Mutations in a minibinder directed at a bacterial carrier domain

The target is a carrier domain-containing protein from bacteria.

Target sequence: MLDEKQLKDTVLAYVKDEYVEDEEEADELTPDTPLISGGIVDSFSMVSLKVFLEKRYQIQIPDADATPQSFDTVNKIVELVKRFKGE

Starting binder sequence: MSEALRRRRLRRLLERAAKFFGMTVEEVIENIDEVIRRYEAIIEELRGHPGIAEIWTITKNRVAEGAEVFRQ

Folding the sequences together gives this model.
Amino acid sequence: MLDEKQLKDTVLAYVKDEYVEDEEEADELTPDTPLISGGIVDSFSMVSLKVFLEKRYQIQIPDADATPQSFDTVNKIVELVKRFKGE
Amino acid sequence: MSEALRRRRLRRLLERAAKFFGMTVEEVIENIDEVIRRYEAIIEELRGHPGIAEIWTITKNRVAEGAEVFRQ
């Protein structure tokens, strides 16, 4: 049901489209690029990112899990979504 | 990360902070002590939510860094 590759690709595309203005920077973004510690995702971006994930995958991410450690890379976000989706 | 990329990301962050606080980027830079006080008030309201509060703290520190980098 939940395809990890598609999930990764979808989240990566969202981050690029919403938070990365520079085309060359977007091309260099990988699933391991530091998002929060790297300054791509911040306190202002986090709200829209969390809402996107919750709506797209029909999950609720508790505030306790909305942490820098859990959101710092696309790969970590993918693991978080998988956990709450139950797949 | 190149210095040019670092500066671009810091500038973008200042733009987001300016929008959030109803200021211009120049106003954020010139009034950084007040901006930090506003951040700290938000972080205090988030003390029941330590993960989110930590993200706000990281962002606050980067806004302060950006203000320093772009100060005249």

Nothing here was measured: all structures and effects on binding are computed predictions.

The first variant mutates binder arginine 12 to isoleucine and alanine 17 to arginine in helix 1, and isoleucine 55 to serine in helix 3. Arg12 lies against target Glu21, Ala17 against Phe44, and Ile55 against Ile36, Ser43, Met46, Thr67 and Pro68. Predicted binding deteriorates relative to the starting design, which remains the reference. No reliable complex emerges. Serine may be too small and polar for this largely hydrophobic patch, although the other mutations could contribute.

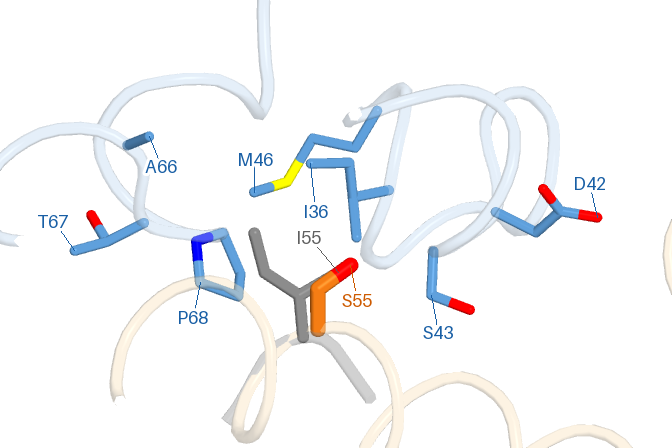
Isoleucine 55 to serine near target Ile36, Met46 and Pro68, with the old side chain gray, the new one orange and target residues blue. These views use one predicted model apiece and draw its polar contacts as dashes; the discussion ignores those that don't recur across predictions.

The next variant changes isoleucine 52 to methionine and isoleucine 55 to methionine. Ile52, also in helix 3, touches target Asp63 and forms a backbone hydrogen bond with Ala66. This binder is expected to hold the target better and becomes the reference. Met52 only grazes the surface, while Met55 retains Ile36, Ser43, Met46 and Pro68 and exchanges Thr67 for Asp42. A flexible hydrophobic chain may fit here more closely, but neither mutation is tested alone.

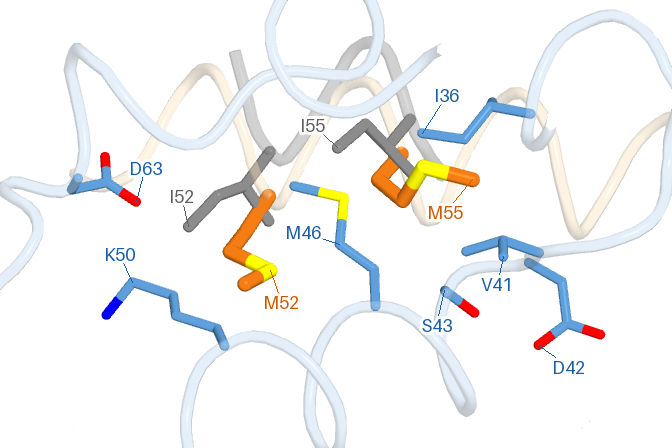
Isoleucine 52 to methionine and isoleucine 55 to methionine near target Ile36, Met46 and Asp63.

Methionine 1 to leucine, at a terminus that brushes target Gly38, is combined with methionine 55 to tyrosine in the hydrophobic patch. The predicted outcome is a loss of affinity. Leu1 makes no lasting contact. Tyr55 hydrogen-bonds to the target's Thr67 backbone, and binder Arg8 gains a salt bridge, but hydrogen bonds from binder Glu54 to target Gln69 and from binder Arg62 to target Ile36 disappear. The rigid ring may displace helix 3.

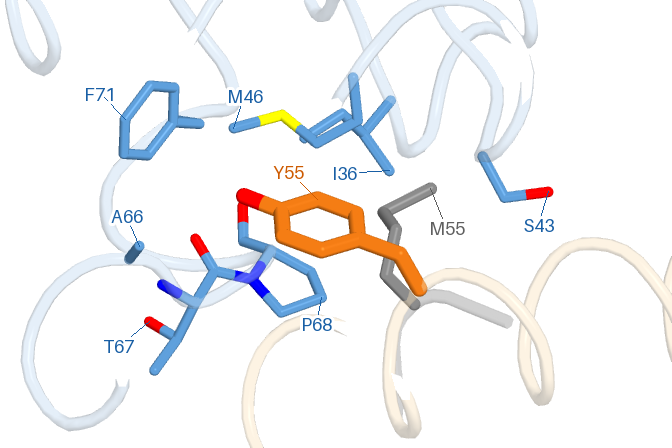
Methionine 55 to tyrosine near target Ile36, Met46, Thr67 and Pro68.

Arginine 12 to aspartate and methionine 52 to asparagine alter lightly engaged residues: Arg12 skims target Tyr19 and Glu21, and Met52 skims Met46, Val47, Asp63 and Ala66. Modelled binding deteriorates sharply, and the binder's placement becomes uncertain. Aspartate plausibly repels the acidic target residues nearby, while asparagine offers little to a hydrophobic surface.

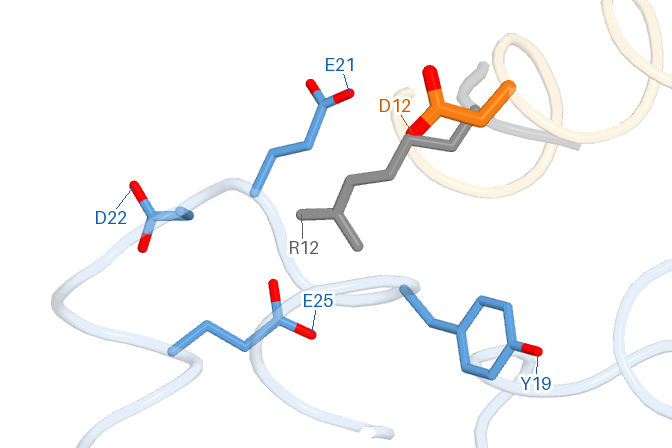
Arginine 12 to aspartate near target Tyr19, Glu21, Asp22 and Glu25.

Another variant carries leucine 13 to valine, arginine 62 to glutamine and glycine 66 to alanine. Leu13 rests on target Asp42, Arg62 hydrogen-bonds to the backbone of Ile36 and Ser37, and Gly66 has no stable partner. The binder is predicted to associate much more weakly than the reference, with no dependable orientation. The shorter valine and glutamine may fail to reach the target.

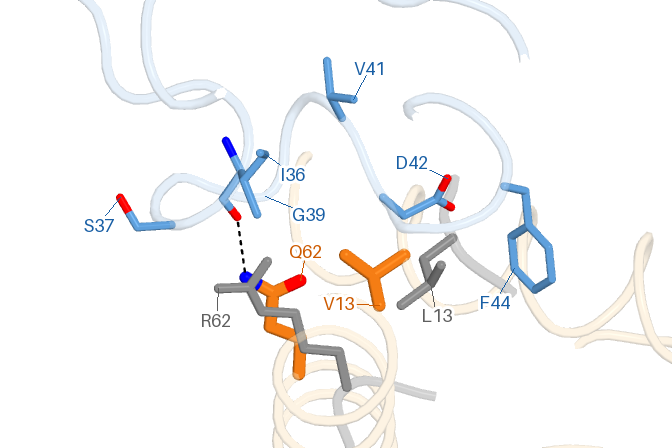
Leucine 13 to valine and arginine 62 to glutamine near target Ile36, Ser37 and Asp42.

Leucine 5 to valine and arginine 9 to tyrosine both lie in helix 1. Leu5 touches target Glu25, while Arg9 forms a salt bridge with it, hydrogen-bonds to the Gly38 backbone and lies along Gly38 to Ile40. The prediction is a large loss of affinity, without a credible complex. Tyrosine cannot supply the charge pairing, a likely contributor.

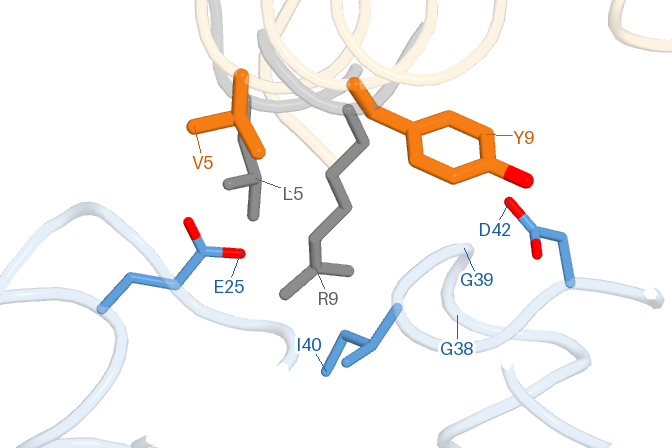
Leucine 5 to valine and arginine 9 to tyrosine near target Glu25, Gly38 and Ile40.

In helix 3, glutamate 54 to isoleucine accompanies isoleucine 58 to valine. Both original residues contact target Pro68, and Glu54 also hydrogen-bonds to Gln69. Computed binding falls steeply, leaving the docking unresolved. Isoleucine cannot form that side-chain hydrogen bond, and valine probably covers less of the proline.

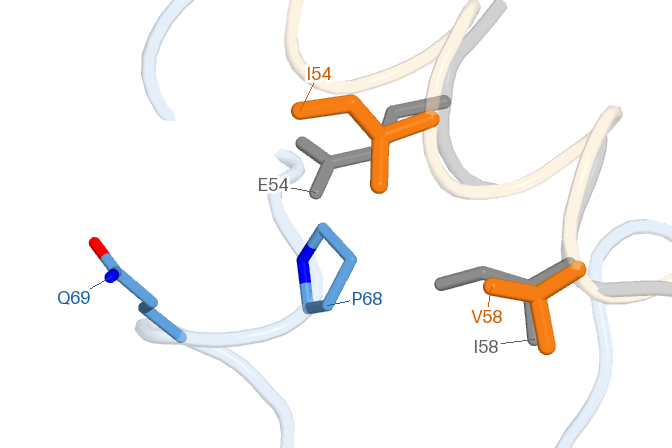
Glutamate 54 to isoleucine and isoleucine 58 to valine near target Pro68 and Gln69.

Arginine 16 to isoleucine is paired with glutamate 54 to lysine. Arg16, in helix 1, forms a salt bridge with target Asp42 and leans on Phe44, while Glu54 engages Pro68 and Gln69. This binder is expected to bind less well than the reference. Ile16 keeps Phe44 and Lys54 keeps Pro68, but the salt bridge and hydrogen bond are gone, suggesting that packing alone does not replace them.

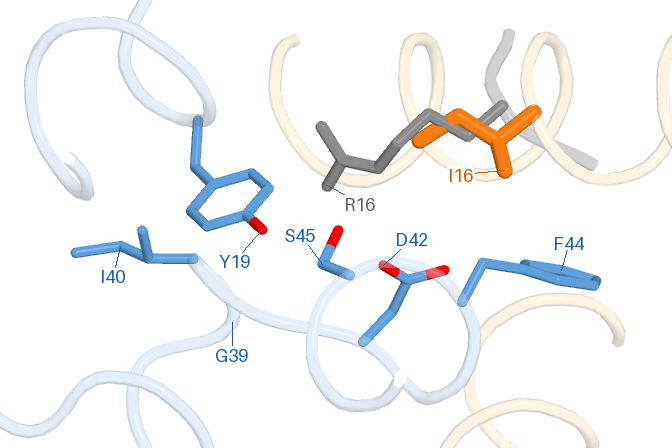
Arginine 16 to isoleucine near target Asp42, Phe44 and Ser45.

Leucine 5 to aspartate and methionine 55 to glycine replace the residues facing target Glu25 and the Ile36, Met46 and Pro68 patch, respectively. Predicted affinity drops greatly, and no trustworthy arrangement is found. Aspartate would set like charges together, and glycine would vacate the patch and could destabilize helix 3.

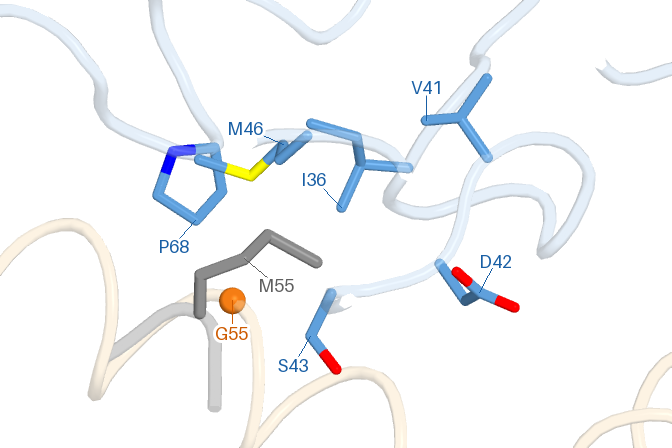
Methionine 55 to glycine near target Ile36, Met46 and Pro68.

Arginine 8 to glutamine changes a helix 1 residue in slight contact with target Asp22 and Glu25, and glutamate 54 to tyrosine changes the partner of Pro68 and Gln69. Modelled binding worsens severely, with no well-defined complex. Losing positive charge beside an acidic surface may matter, as may disturbing the Gln69 hydrogen bond.

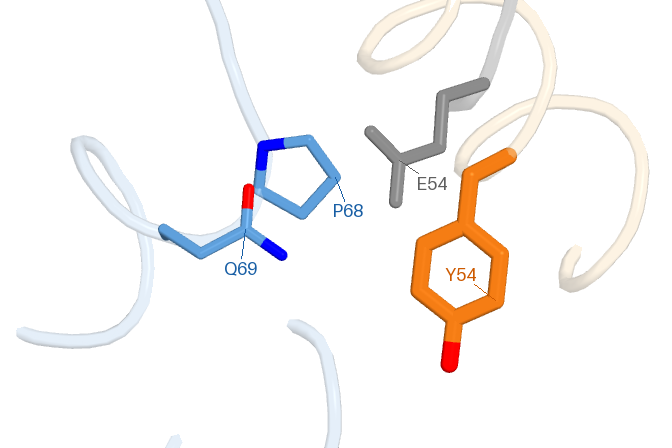
Glutamate 54 to tyrosine near target Pro68 and Gln69.

Arginine 9 to histidine and glutamate 54 to glutamine affect the salt bridge to target Glu25 and the hydrogen bond to Gln69. The binder is predicted to attach far less well than the reference and cannot be placed with confidence. Histidine is shorter than arginine and mostly neutral. Glutamine can still hydrogen-bond, so its share of the loss is unclear.

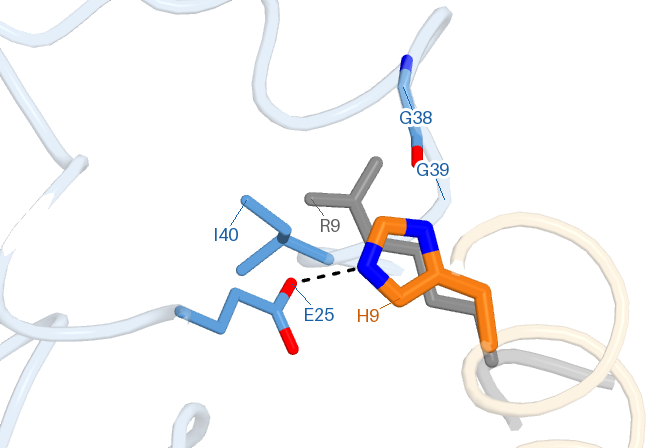
Arginine 9 to histidine near target Glu25, Gly38 and Ile40.

Arginine 16 to threonine replaces the partner of target Asp42 and Phe44, while glycine 51 to tryptophan enlarges a helix 3 residue lying close to Asp63 and Ala66 to Pro68. A large loss of affinity is predicted, and the binding mode is uncertain. Isoleucine at position 16 also removed the salt bridge but accompanied a smaller loss, so crowding by tryptophan may add to the damage.

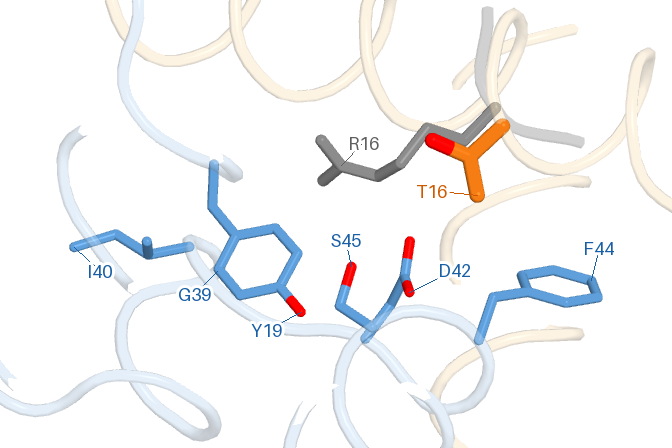
Arginine 16 to threonine near target Asp42, Phe44 and Ser45.

Phenylalanine 20 to tyrosine, tyrosine 39 to leucine and tryptophan 56 to tyrosine span all three helices. Each original residue contacts target Phe44, and Trp56 also touches Ser43. Predicted binding improves greatly, and this variant becomes the reference. Tyr20 and Leu39 stay on Phe44, Tyr56 keeps only Ser43, and binder Arg16 shifts its packing from Phe44 to Asp42. Smaller residues at 39 and 56 may relieve crowding, but the contacts do not clearly explain the gain or assign it to one mutation.

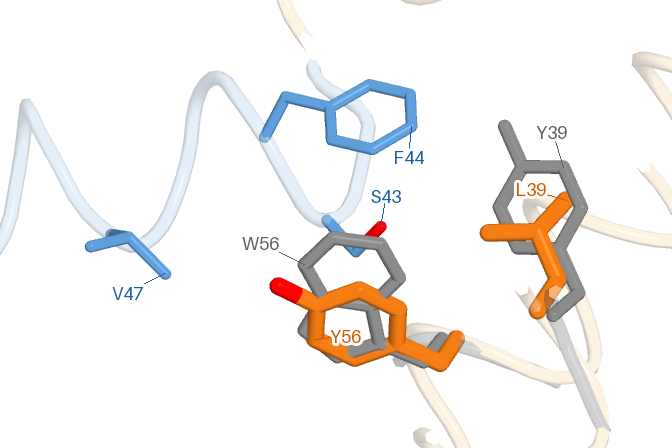
Tyrosine 39 to leucine and tryptophan 56 to tyrosine near target Ser43, Phe44 and Val47.

Arginine 9 to asparagine, tyrosine 20 to isoleucine and arginine 62 to tryptophan alter contacts with target Glu25 and Gly38, with Phe44, and with the Ile36 and Ser37 backbone, respectively. This binder is expected to bind much worse than the reference. Ile20 retains Phe44, but Asn9 merely brushes Gly38 and Gly39, and Trp62 rests on Gly39. The polar contacts of both arginines vanish, as does a hydrogen bond from binder Arg16 to the target's Ile40 backbone, which probably loosens the grip on this loop.

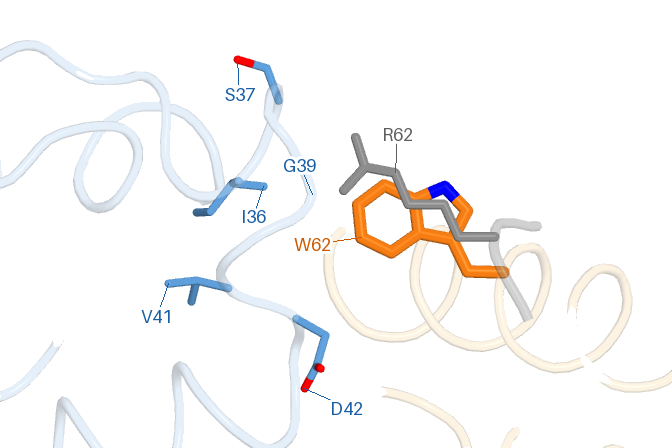
Arginine 62 to tryptophan near target Ile36, Ser37 and Gly39.

Leucine 13 to methionine and alanine 17 to phenylalanine change helix 1 residues that both touch target Phe44, with Leu13 also on Asp42. The computed outcome is a large loss of affinity. Phe17 contacts Phe44, but Met13 keeps only Asp42. Binder Arg8 loses its packing on target Asp22, and Arg12 its salt bridge to Glu21, suggesting that the added bulk shifts helix 1.

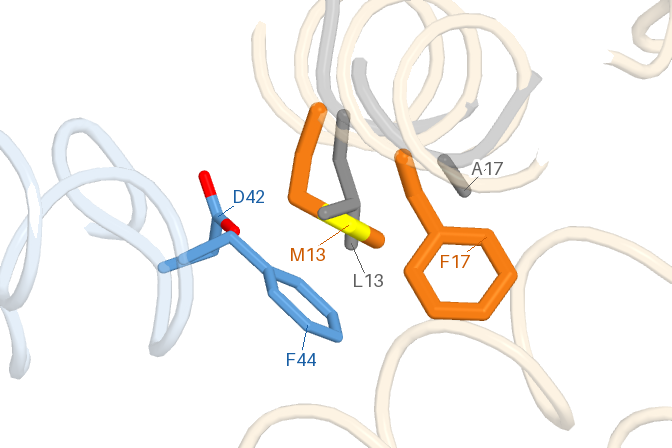
Leucine 13 to methionine and alanine 17 to phenylalanine near target Asp42 and Phe44.

Phenylalanine 21 to leucine alters a marginal contact with target Phe44, and methionine 55 to glutamate alters the residue on Ile36, Asp42, Ser43, Met46 and Pro68. Predicted binding deteriorates sharply, and no convincing complex forms. Glutamate would likely bury a charge against hydrophobic residues and beside the acidic Asp42.

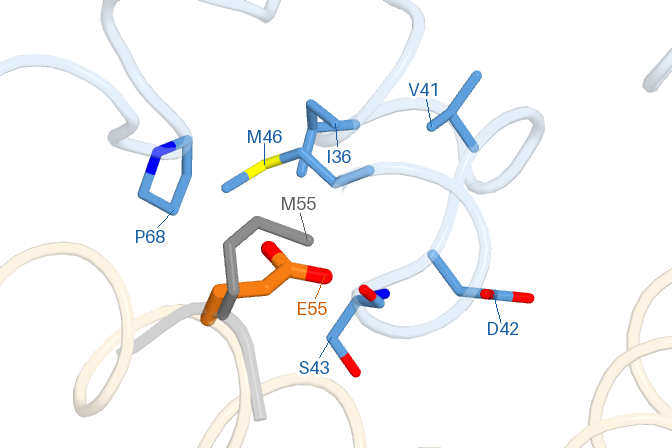
Methionine 55 to glutamate near target Ile36, Asp42, Met46 and Pro68.

The best design overall carries phenylalanine 20 to tyrosine, tyrosine 39 to leucine, isoleucine 52 to methionine, isoleucine 55 to methionine and tryptophan 56 to tyrosine. Its interface is modelled confidently, and its predicted binding far exceeds that of the starting design.

Final binder sequence: MSEALRRRRLRRLLERAAKYFGMTVEEVIENIDEVIRRLEAIIEELRGHPGMAEMYTITKNRVAEGAEVFRQ

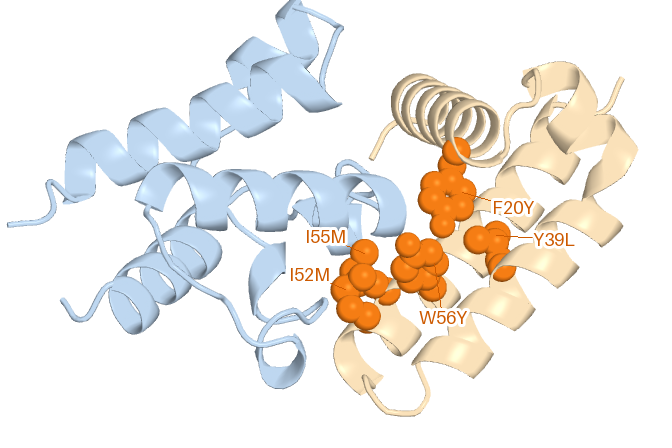
The final complex, with the target pale blue, the binder pale orange and the mutated side chains as orange spheres.

Although mutations were always tested in groups, the predictions favor a consistent pattern. The target's acidic Glu21, Asp22, Glu25 and Asp42 suit arginines at binder positions 8, 9, 12 and 16. Its exposed backbone at Ile36 and Ser37 suits Arg62, and its Gln69 suits Glu54. Binder His49 and Thr59, never varied, hydrogen-bond to target Asp63 and Ser43.

The target's Ile36, Met46 and Pro68 patch favors flexible hydrophobic packing from Met55, flanked by Met52 and Ile58. Target Phe44 is best accommodated by binder Leu13, a small Ala17, Tyr20 and Leu39, with Tyr56 on neighboring Ser43. The predictions argue against acidic residues facing the acidic surface, removal of the interface arginines or Glu54, added bulk at 17 or 51, and tiny, charged or aromatic residues at 55.